# Mutating a nanobody against a bacterial nitrogen starvation response protein

The target is a bacterial nitrogen starvation response protein of the MSMEG_0570 family, and the sequence here may be just one domain of it. The site is mostly helical, with some loop and strand at its edges, and mixes charged, polar and hydrophobic side chains.

Target sequence: MPETNFQIQWPDGDQELCYSPSLVVKKYFNADQDYSLSEFVALSRTALQDGSDRVKAQFGFPCSKALGQLKIIEDKAKKYSNLSDPKVRLLKFIDVQPTE

The binder is a nanobody of 122 residues, and its starting sequence is: QVQLVESGGGLVQAGASLRLSCAASGSIFSYRNYTIGWYRQAPGKQRELVAAIIVSSGYINYADSVKGRFTISRDRAKNMVYLQMNSLKPEDTAVYYCNFEKEDPYEYHDSWGQGTQVTVSS

Here is the predicted structure of the unmutated complex.
């Protein structure tokens, strides 16, 4: 299953490289686009849960790395919950090149 | 082995509507976990997502630039996917591609049509 990463910028300018176990995340987000904090968290939850479910279908277990990434996003989002109209920018996807 | 053929493009005036069609040569709608959608590419630009149906979650994604103007839909009986494009603008000028993507435990399928040209004059 192809993996990818998505690079984001939090409302305070902090950047983070987020993991996805599936290319399906590219269907939930558009690169170079701002999202409200609440929308970003909701889409991240849906996309990373979708990716974990796809791993579970293949391997019999959820993807702990995907669910860990979701937890990091949810926890870090709390940091910005008091801002007026906080935005998260999806900067780009960085694909993991297959070795073969 | 899915083949996709787009149609319905053309030259129109700003403000007009077009409906793009994508005919699939396989039973793509028999799969439970796939994405089907439309991308576009203008000269000198990278291909961008316009609209996608993500069957696994039921989410339908639209690019910000087309929200409220474009609608993606599908007809399982006819094995067709549509993009209704209303209130067209010159910046919508591009080649539009139909895309089917299926990810399963042992293989990845990513099928693209040949594209259909949409040109919107001012």
């Amino acid at each position: 299953m192809p993996e990818t990463n998505f690079q984001i910028q939090w409302p305070d300018g902090d950047q983070e490289l987020c993991y996805s176990p599936s290319l399906v995340v590219k269907k939930y987000f558009n690169a170079d686009q701002d999202y409200s904090l609440s929308e970003f968290v909701a889409l991240s939850r849906t996309a990373l849960q979708d990716g974990s479910d796809r791993v579970k279908a293949q391997f019999g277990f959820p993807c702990s790395k995907a669910l860990g990434q979701l937890k990091i996003i949810e926890d870090k989002a709390k940091k910005y919950s008091n801002l007026s109209d906080p935005k998260v920018r999806l900067l780009k996807f960085i694909d993991v090149q297959p070795t073969e | 082995q899915v083949q996709l053929v787009e149609s319905g493009g053309g030259l129109v005036q700003a403000g007009a509507s077009l409906r793009l069609s994508c005919a699939a040569s396989g039973s793509i709608f028999s799969y439970r976990n796939y994405t089907i959608g439309w991308y576009r590419q203008a000269p000198g630009k990278q291909r961008e997502l316009v609209a996608a149906i993500i069957v696994s979650s039921g989410y339908i994604n639209y690019a910000d630039s087309v929200k409220g103007r474009f609608t993606i839909s599908r007809d399982r009986a006819k094995n067709m996917v549509y993009l209704q494009m209303n209130s067209l603008k010159p910046e919508d000028t591009a080649v539009y591609y139909c895309n089917f993507e299926k990810e399963d435990p042992y293989e990845y399928h990513d099928s693209w049509g040949q594209g259909t040209q949409v040109t919107v004059s001012s």

Residues are numbered sequentially along each chain, not by an antibody scheme. Every structure and binding outcome here is a computational prediction, and nothing has been measured.

At the outset, the binder's Thr35, Leu49 and Ile54 lie against the target's Lys27, while its Tyr39 and Asn99 hydrogen-bond to that lysine and its Glu101 forms a salt bridge with it. The binder's CDR2 loop covers the target's Tyr28, and CDR3 reaches toward Arg54 and Gln58. Each trial makes one mutation in the running best, initially the starting design.

Trial 1. We put aspartate in place of the binder's Asn61, a CDR2 residue that hydrogen-bonds to the backbone of the target's Lys27. With this mutation, what we see is much looser predicted binding. The variant has no reliable pose. Asparagine can donate a hydrogen bond and aspartate normally cannot, so a negative charge may be left facing a backbone carbonyl.

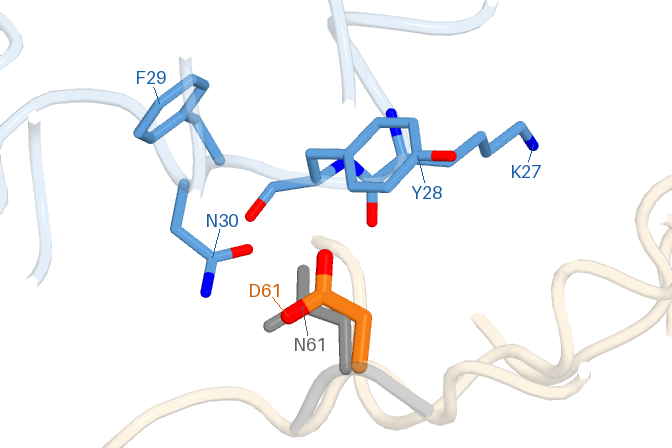
Aspartate in place of Asn61, overlaid on the earlier pose by the target's Lys27, Tyr28 and Asn30, with the old side chain gray, the new one orange and target residues blue. Dashes in these pictures mark polar contacts in a single prediction; the text goes by what most predictions agree on, which may be fewer bonds.

Trial 2. Glycine goes in place of Pro105 in CDR3, which rests against the target's Gln58 and hydrogen-bonds to it through the backbone. This likely makes a much tighter binder, and it becomes the running best. Gly105 only grazes the target's Met1 and Gln58, but the binder's Leu49 and Asn61 gain hydrogen bonds to the target's Asn30. Removing proline's rigid ring may let the whole binder settle differently.

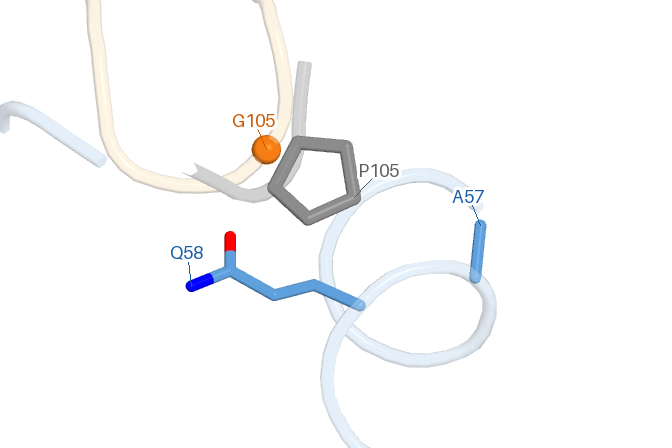
Glycine in place of Pro105, beside the target's Ala57 and Gln58.

Trial 3. Next is aspartate in place of Glu103 in CDR3, which hydrogen-bonds to the target's Ser22 and forms a salt bridge with Arg54. The change hurts predicted binding. Asp103 touches Met1 and makes a backbone hydrogen bond to Arg54, but both original interactions are gone. The charge is the same, so the shorter side chain probably just fails to reach.

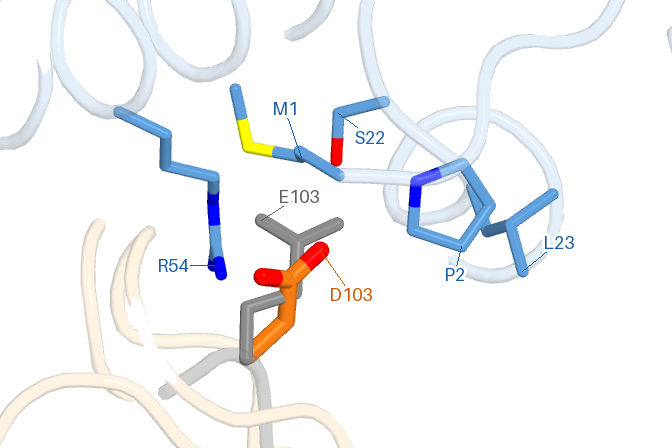
Aspartate in place of Glu103, near the target's Met1, Ser22 and Arg54.

Trial 4. We try glutamate in place of Tyr59, whose ring in CDR2 lies against the target's Tyr28 and Leu43. Compared with the running best, the prediction is far worse. No convincing complex emerges. A carboxylate is probably a poor cover for this hydrophobic patch, since it must shed water and gets little in return.

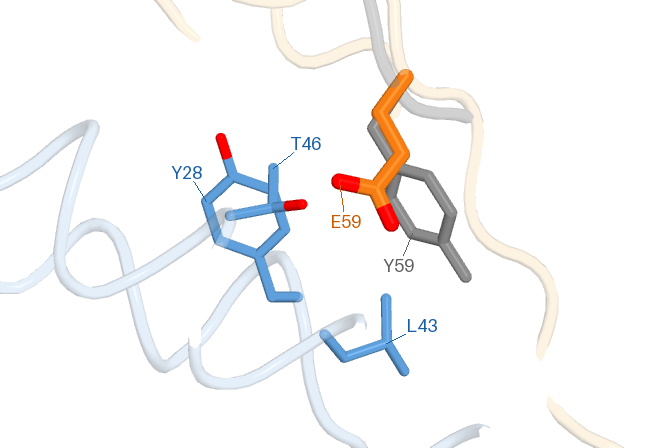
Glutamate in place of Tyr59, overlaid on the earlier pose near the target's Tyr28, Leu43 and Thr46.

Trial 5. Tryptophan goes in place of Asn61, which now hydrogen-bonds to the target's Asn30 as well as the Lys27 backbone. If we introduce it, we can expect much looser binding. The binder's placement becomes uncertain. The bulky indole likely cannot fit where the small amide sits or reproduce its hydrogen bonds.

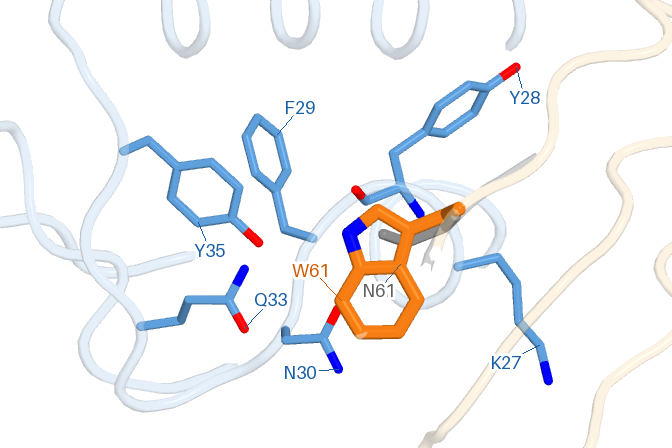
Tryptophan in place of Asn61, overlaid on the earlier pose near the target's Lys27, Asn30 and Gln33.

Trial 6. We put glutamine in place of Ile54, a CDR2 residue nestled against the target's Lys27 and Tyr28. This likely makes a far looser binder than the running best. There is no trustworthy pose to inspect. Lysine's stem and tyrosine's ring offer a greasy surface, which presumably suits a compact, branched hydrocarbon better than a flexible amide.

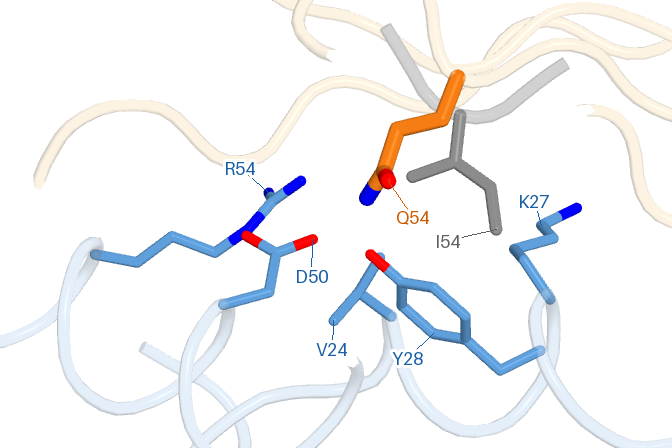
Glutamine in place of Ile54, overlaid on the earlier pose near the target's Val24, Lys27 and Tyr28.

Trial 7. Serine goes in place of Gly105, the CDR3 residue that brushes the target's Met1 and Gln58. The change badly hurts predicted binding. The variant does not settle into a dependable pose, and the slight contacts at this position do not explain why so small an addition costs so much.

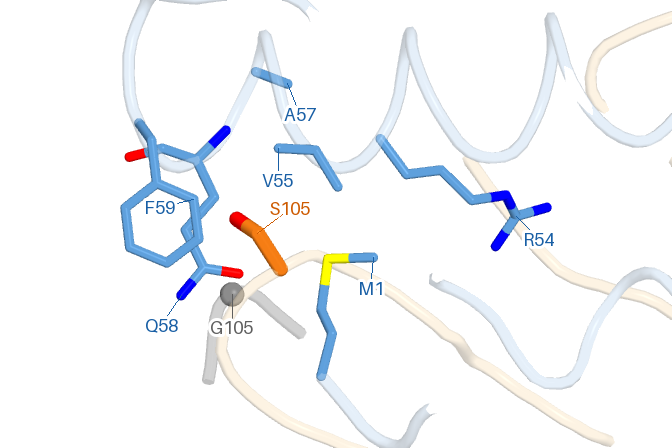
Serine in place of Gly105, overlaid on the earlier pose near the target's Met1, Gln58 and Phe59.

Trial 8. We try isoleucine in place of Tyr108 in CDR3, which sits against the target's Pro2 and Leu23. Against the running best, the computed result is far worse. Ile108 touches the same residues, but the binder's Leu49 loses its contact with Lys27 and its backbone hydrogen bond to Asn30. The tyrosine may help hold the binder at an angle that keeps the framework engaged.

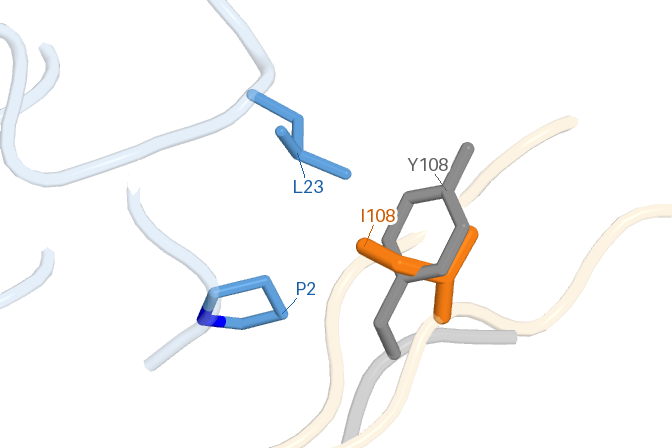
Isoleucine in place of Tyr108, beside the target's Pro2 and Leu23.

Trial 9. Next is serine in place of Tyr106, a CDR3 residue leaning on the target's Phe59. With this mutation, predicted binding holds about steady, and the running best keeps its tyrosine. Ser106 leaves Phe59 and only skims Met1 and Gln58. The aromatic contact apparently contributes little, perhaps because it lies at the rim of the site.

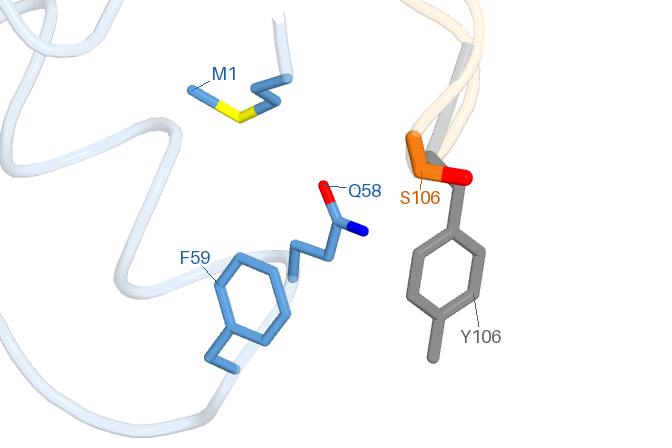
Serine in place of Tyr106, near the target's Met1, Gln58 and Phe59.

Trial 10. Leucine goes in place of Lys102, a CDR3 residue with no lasting contact with the target. This likely makes a tighter binder, and it is carried forward alongside Gly105. Leu102 makes no steady contact either, so contacts do not explain the gain. It might steady the loop between Glu101 and Glu103, or help by removing a positive charge from a loop that binds lysine and arginine.

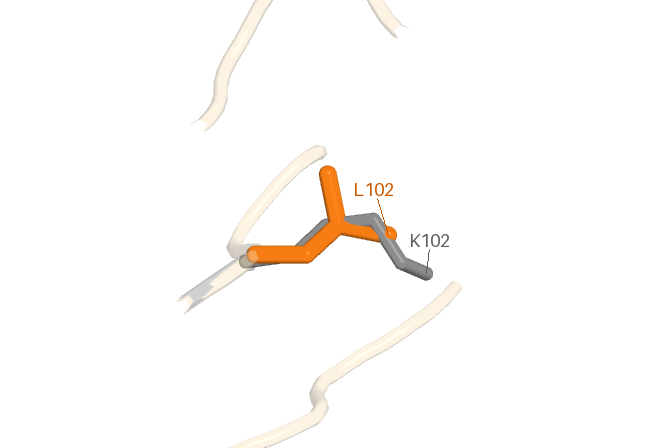
Leucine in place of Lys102, with no target residue close enough to be drawn.

Trial 11. We put tryptophan in place of Glu103, which touches the target's Met1, hydrogen-bonds to Ser22, and holds Arg54 by a salt bridge and a backbone hydrogen bond. The change greatly hurts predicted binding. Trp103 lies against Met1 and Gln58 and hydrogen-bonds to the latter. Elsewhere, the binder's Asn33 gains a backbone hydrogen bond to Arg54, while Leu49 loses its bond to Asn30. As with aspartate, the links from position 103 to Ser22 and to the charge of Arg54 vanish, and the new contacts seem a poor substitute.

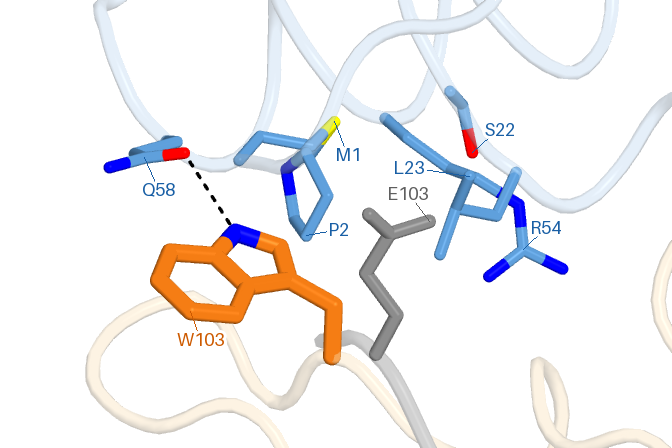
Tryptophan in place of Glu103, near the target's Met1, Ser22, Arg54 and Gln58.

Trial 12. Arginine goes in place of Tyr59, the CDR2 ring covering the target's Tyr28 and Leu43. Relative to the running best, the prediction is far worse. No reliable binding arrangement appears. With both charges faring badly here, the likely problem is the loss of a broad, uncharged ring.

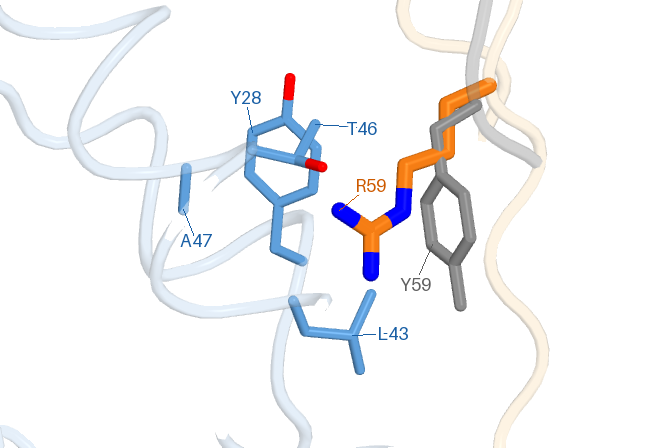
Arginine in place of Tyr59, overlaid on the earlier pose near the target's Tyr28, Leu43 and Thr46.

Trial 13. We try serine in place of the same Tyr59, with its contacts to the target's Tyr28 and Leu43. Introducing it gives much looser predicted binding. Ser59 still touches Tyr28 but no longer reaches Leu43. The binder's Asn61 picks up contact with Tyr28, and its Asn33 gains a backbone hydrogen bond to Arg54, but these evidently do not compensate. Being uncharged seems insufficient without the size to span the patch.

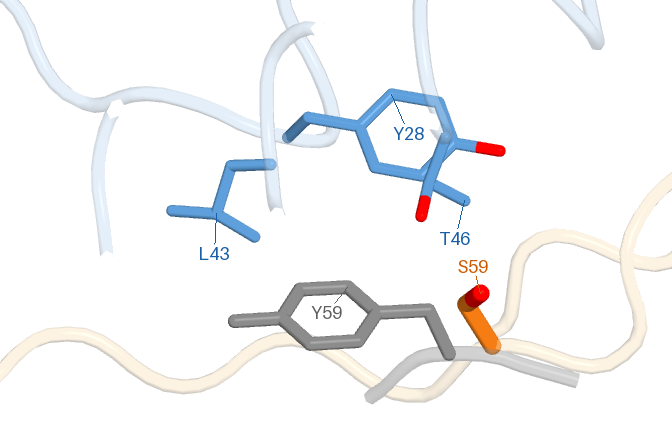
Serine in place of Tyr59, near the target's Tyr28, Leu43 and Thr46.

Trial 14. Leucine goes in place of Gly105 in CDR3, which now just grazes the target's Gln58. This likely makes the binder neither tighter nor looser, so glycine stays. Leu105 rests more fully against Gln58, with no evident benefit. The position therefore has room for a side chain and does not strictly need glycine, which leaves the serine result unexplained.

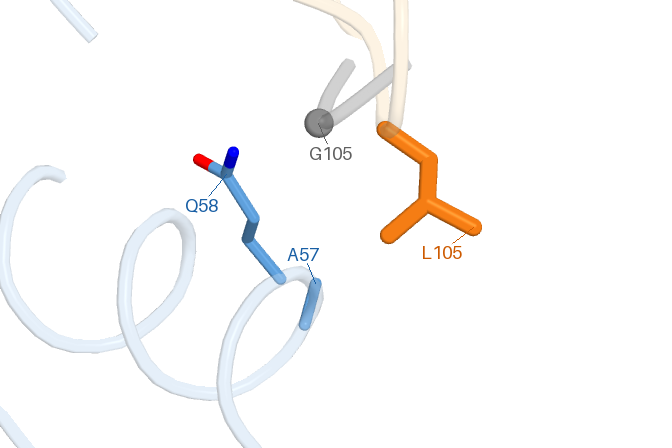
Leucine in place of Gly105, beside the target's Ala57 and Gln58.

Trial 15. We put aspartate in place of Glu101, the CDR3 residue that lies along the target's Lys27 and forms a salt bridge with it. The change sharply hurts predicted binding. Asp101 keeps those contacts and adds a salt bridge to Arg54, but the binder adopts a different pose. The shorter side chain may reach its partners only by shifting the binder out of a better overall fit.

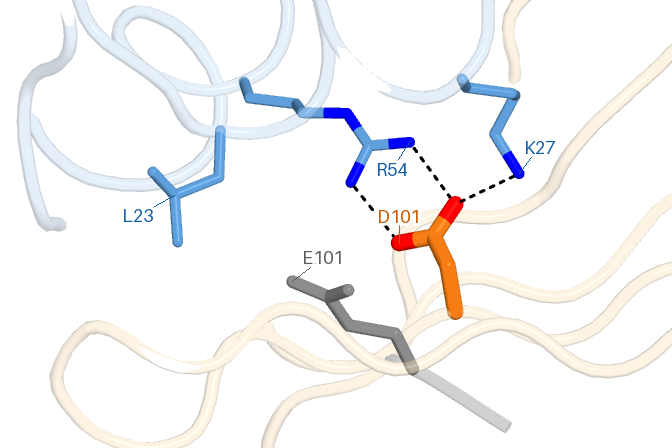
Aspartate in place of Glu101, near the target's Leu23, Lys27 and Arg54.

Trial 16. Glutamate goes in place of Tyr108 in CDR3, which at this point only lightly touches the target's Leu23. Set against the running best, the computed outcome is far worse. Glu108 skims Pro2, and the binder's Ser57 gains contact with Tyr28. However, Leu49 again lets go of Lys27 and Asn30, and the binder's Asp64 loses its backbone hydrogen bond to the target's Gln33. Both replacements loosen framework contacts, suggesting that this tyrosine matters mainly for positioning.

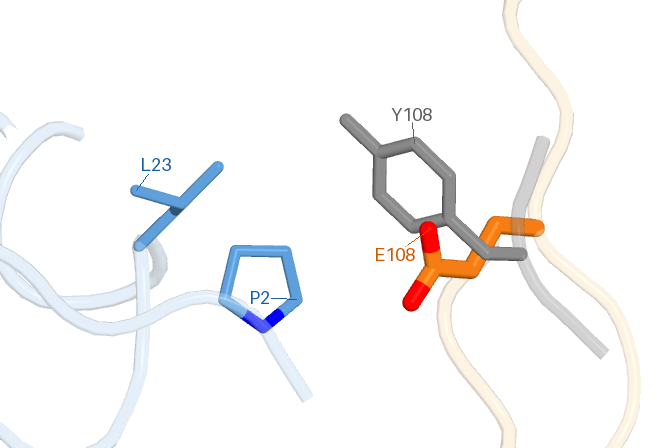
Glutamate in place of Tyr108, beside the target's Pro2 and Leu23.

Trial 17. We try methionine in place of Ile54, the CDR2 residue tucked against the target's Lys27 and Tyr28. With this mutation, we can expect much looser binding. The variant finds no credible pose. Methionine is hydrophobic but, like glutamine, long and unbranched near the backbone, so isoleucine's shape probably matters as well as its greasiness.

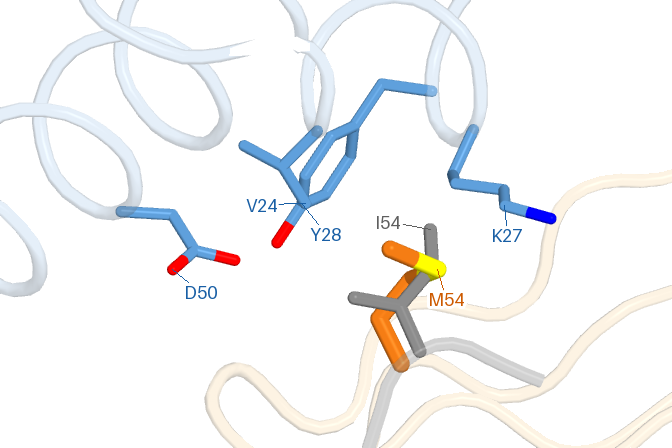
Methionine in place of Ile54, overlaid on the earlier pose near the target's Val24, Lys27 and Tyr28.

The overall best is the design from trial 10, with glycine in place of Pro105 and leucine in place of Lys102. It is predicted to bind far better than the starting design, and its interface is modelled with confidence.

Final sequence: QVQLVESGGGLVQAGASLRLSCAASGSIFSYRNYTIGWYRQAPGKQRELVAAIIVSSGYINYADSVKGRFTISRDRAKNMVYLQMNSLKPEDTAVYYCNFELEDGYEYHDSWGQGTQVTVSS

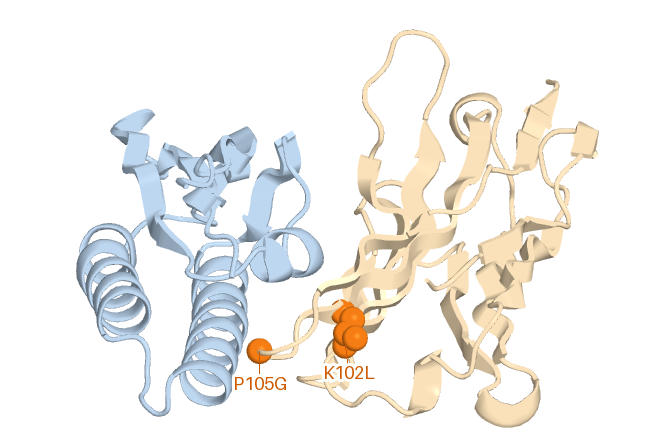
The final complex, with the target pale blue, the binder pale orange and the side chains that differ from the start as orange spheres.

So what does this target want? The predictions favor a binder that surrounds the target's Lys27, with a full-length glutamate at binder position 101 for its charge, a branched isoleucine at 54 against it and Tyr28, and asparagine at 61 to bond with its backbone and Asn30. They also favor tyrosine at 59 across the target's Tyr28 and Leu43, glutamate at 103 reaching Ser22 and Arg54, and tyrosine at 108 near Leu23. The binder's Thr35, Tyr39, Leu49, Ser56, Ser57, Asp64 and Asn99 complete the interface, though their importance is untested.

The room for change lies in CDR3, where the predictions prefer glycine or leucine to proline at 105, prefer leucine to lysine at 102, and tolerate serine at 106. They argue against shortening either interface glutamate, putting tryptophan at 61 or 103 or aspartate at 61, replacing the rings at 59 and 108, using a long flexible chain at 54, and placing serine at 105.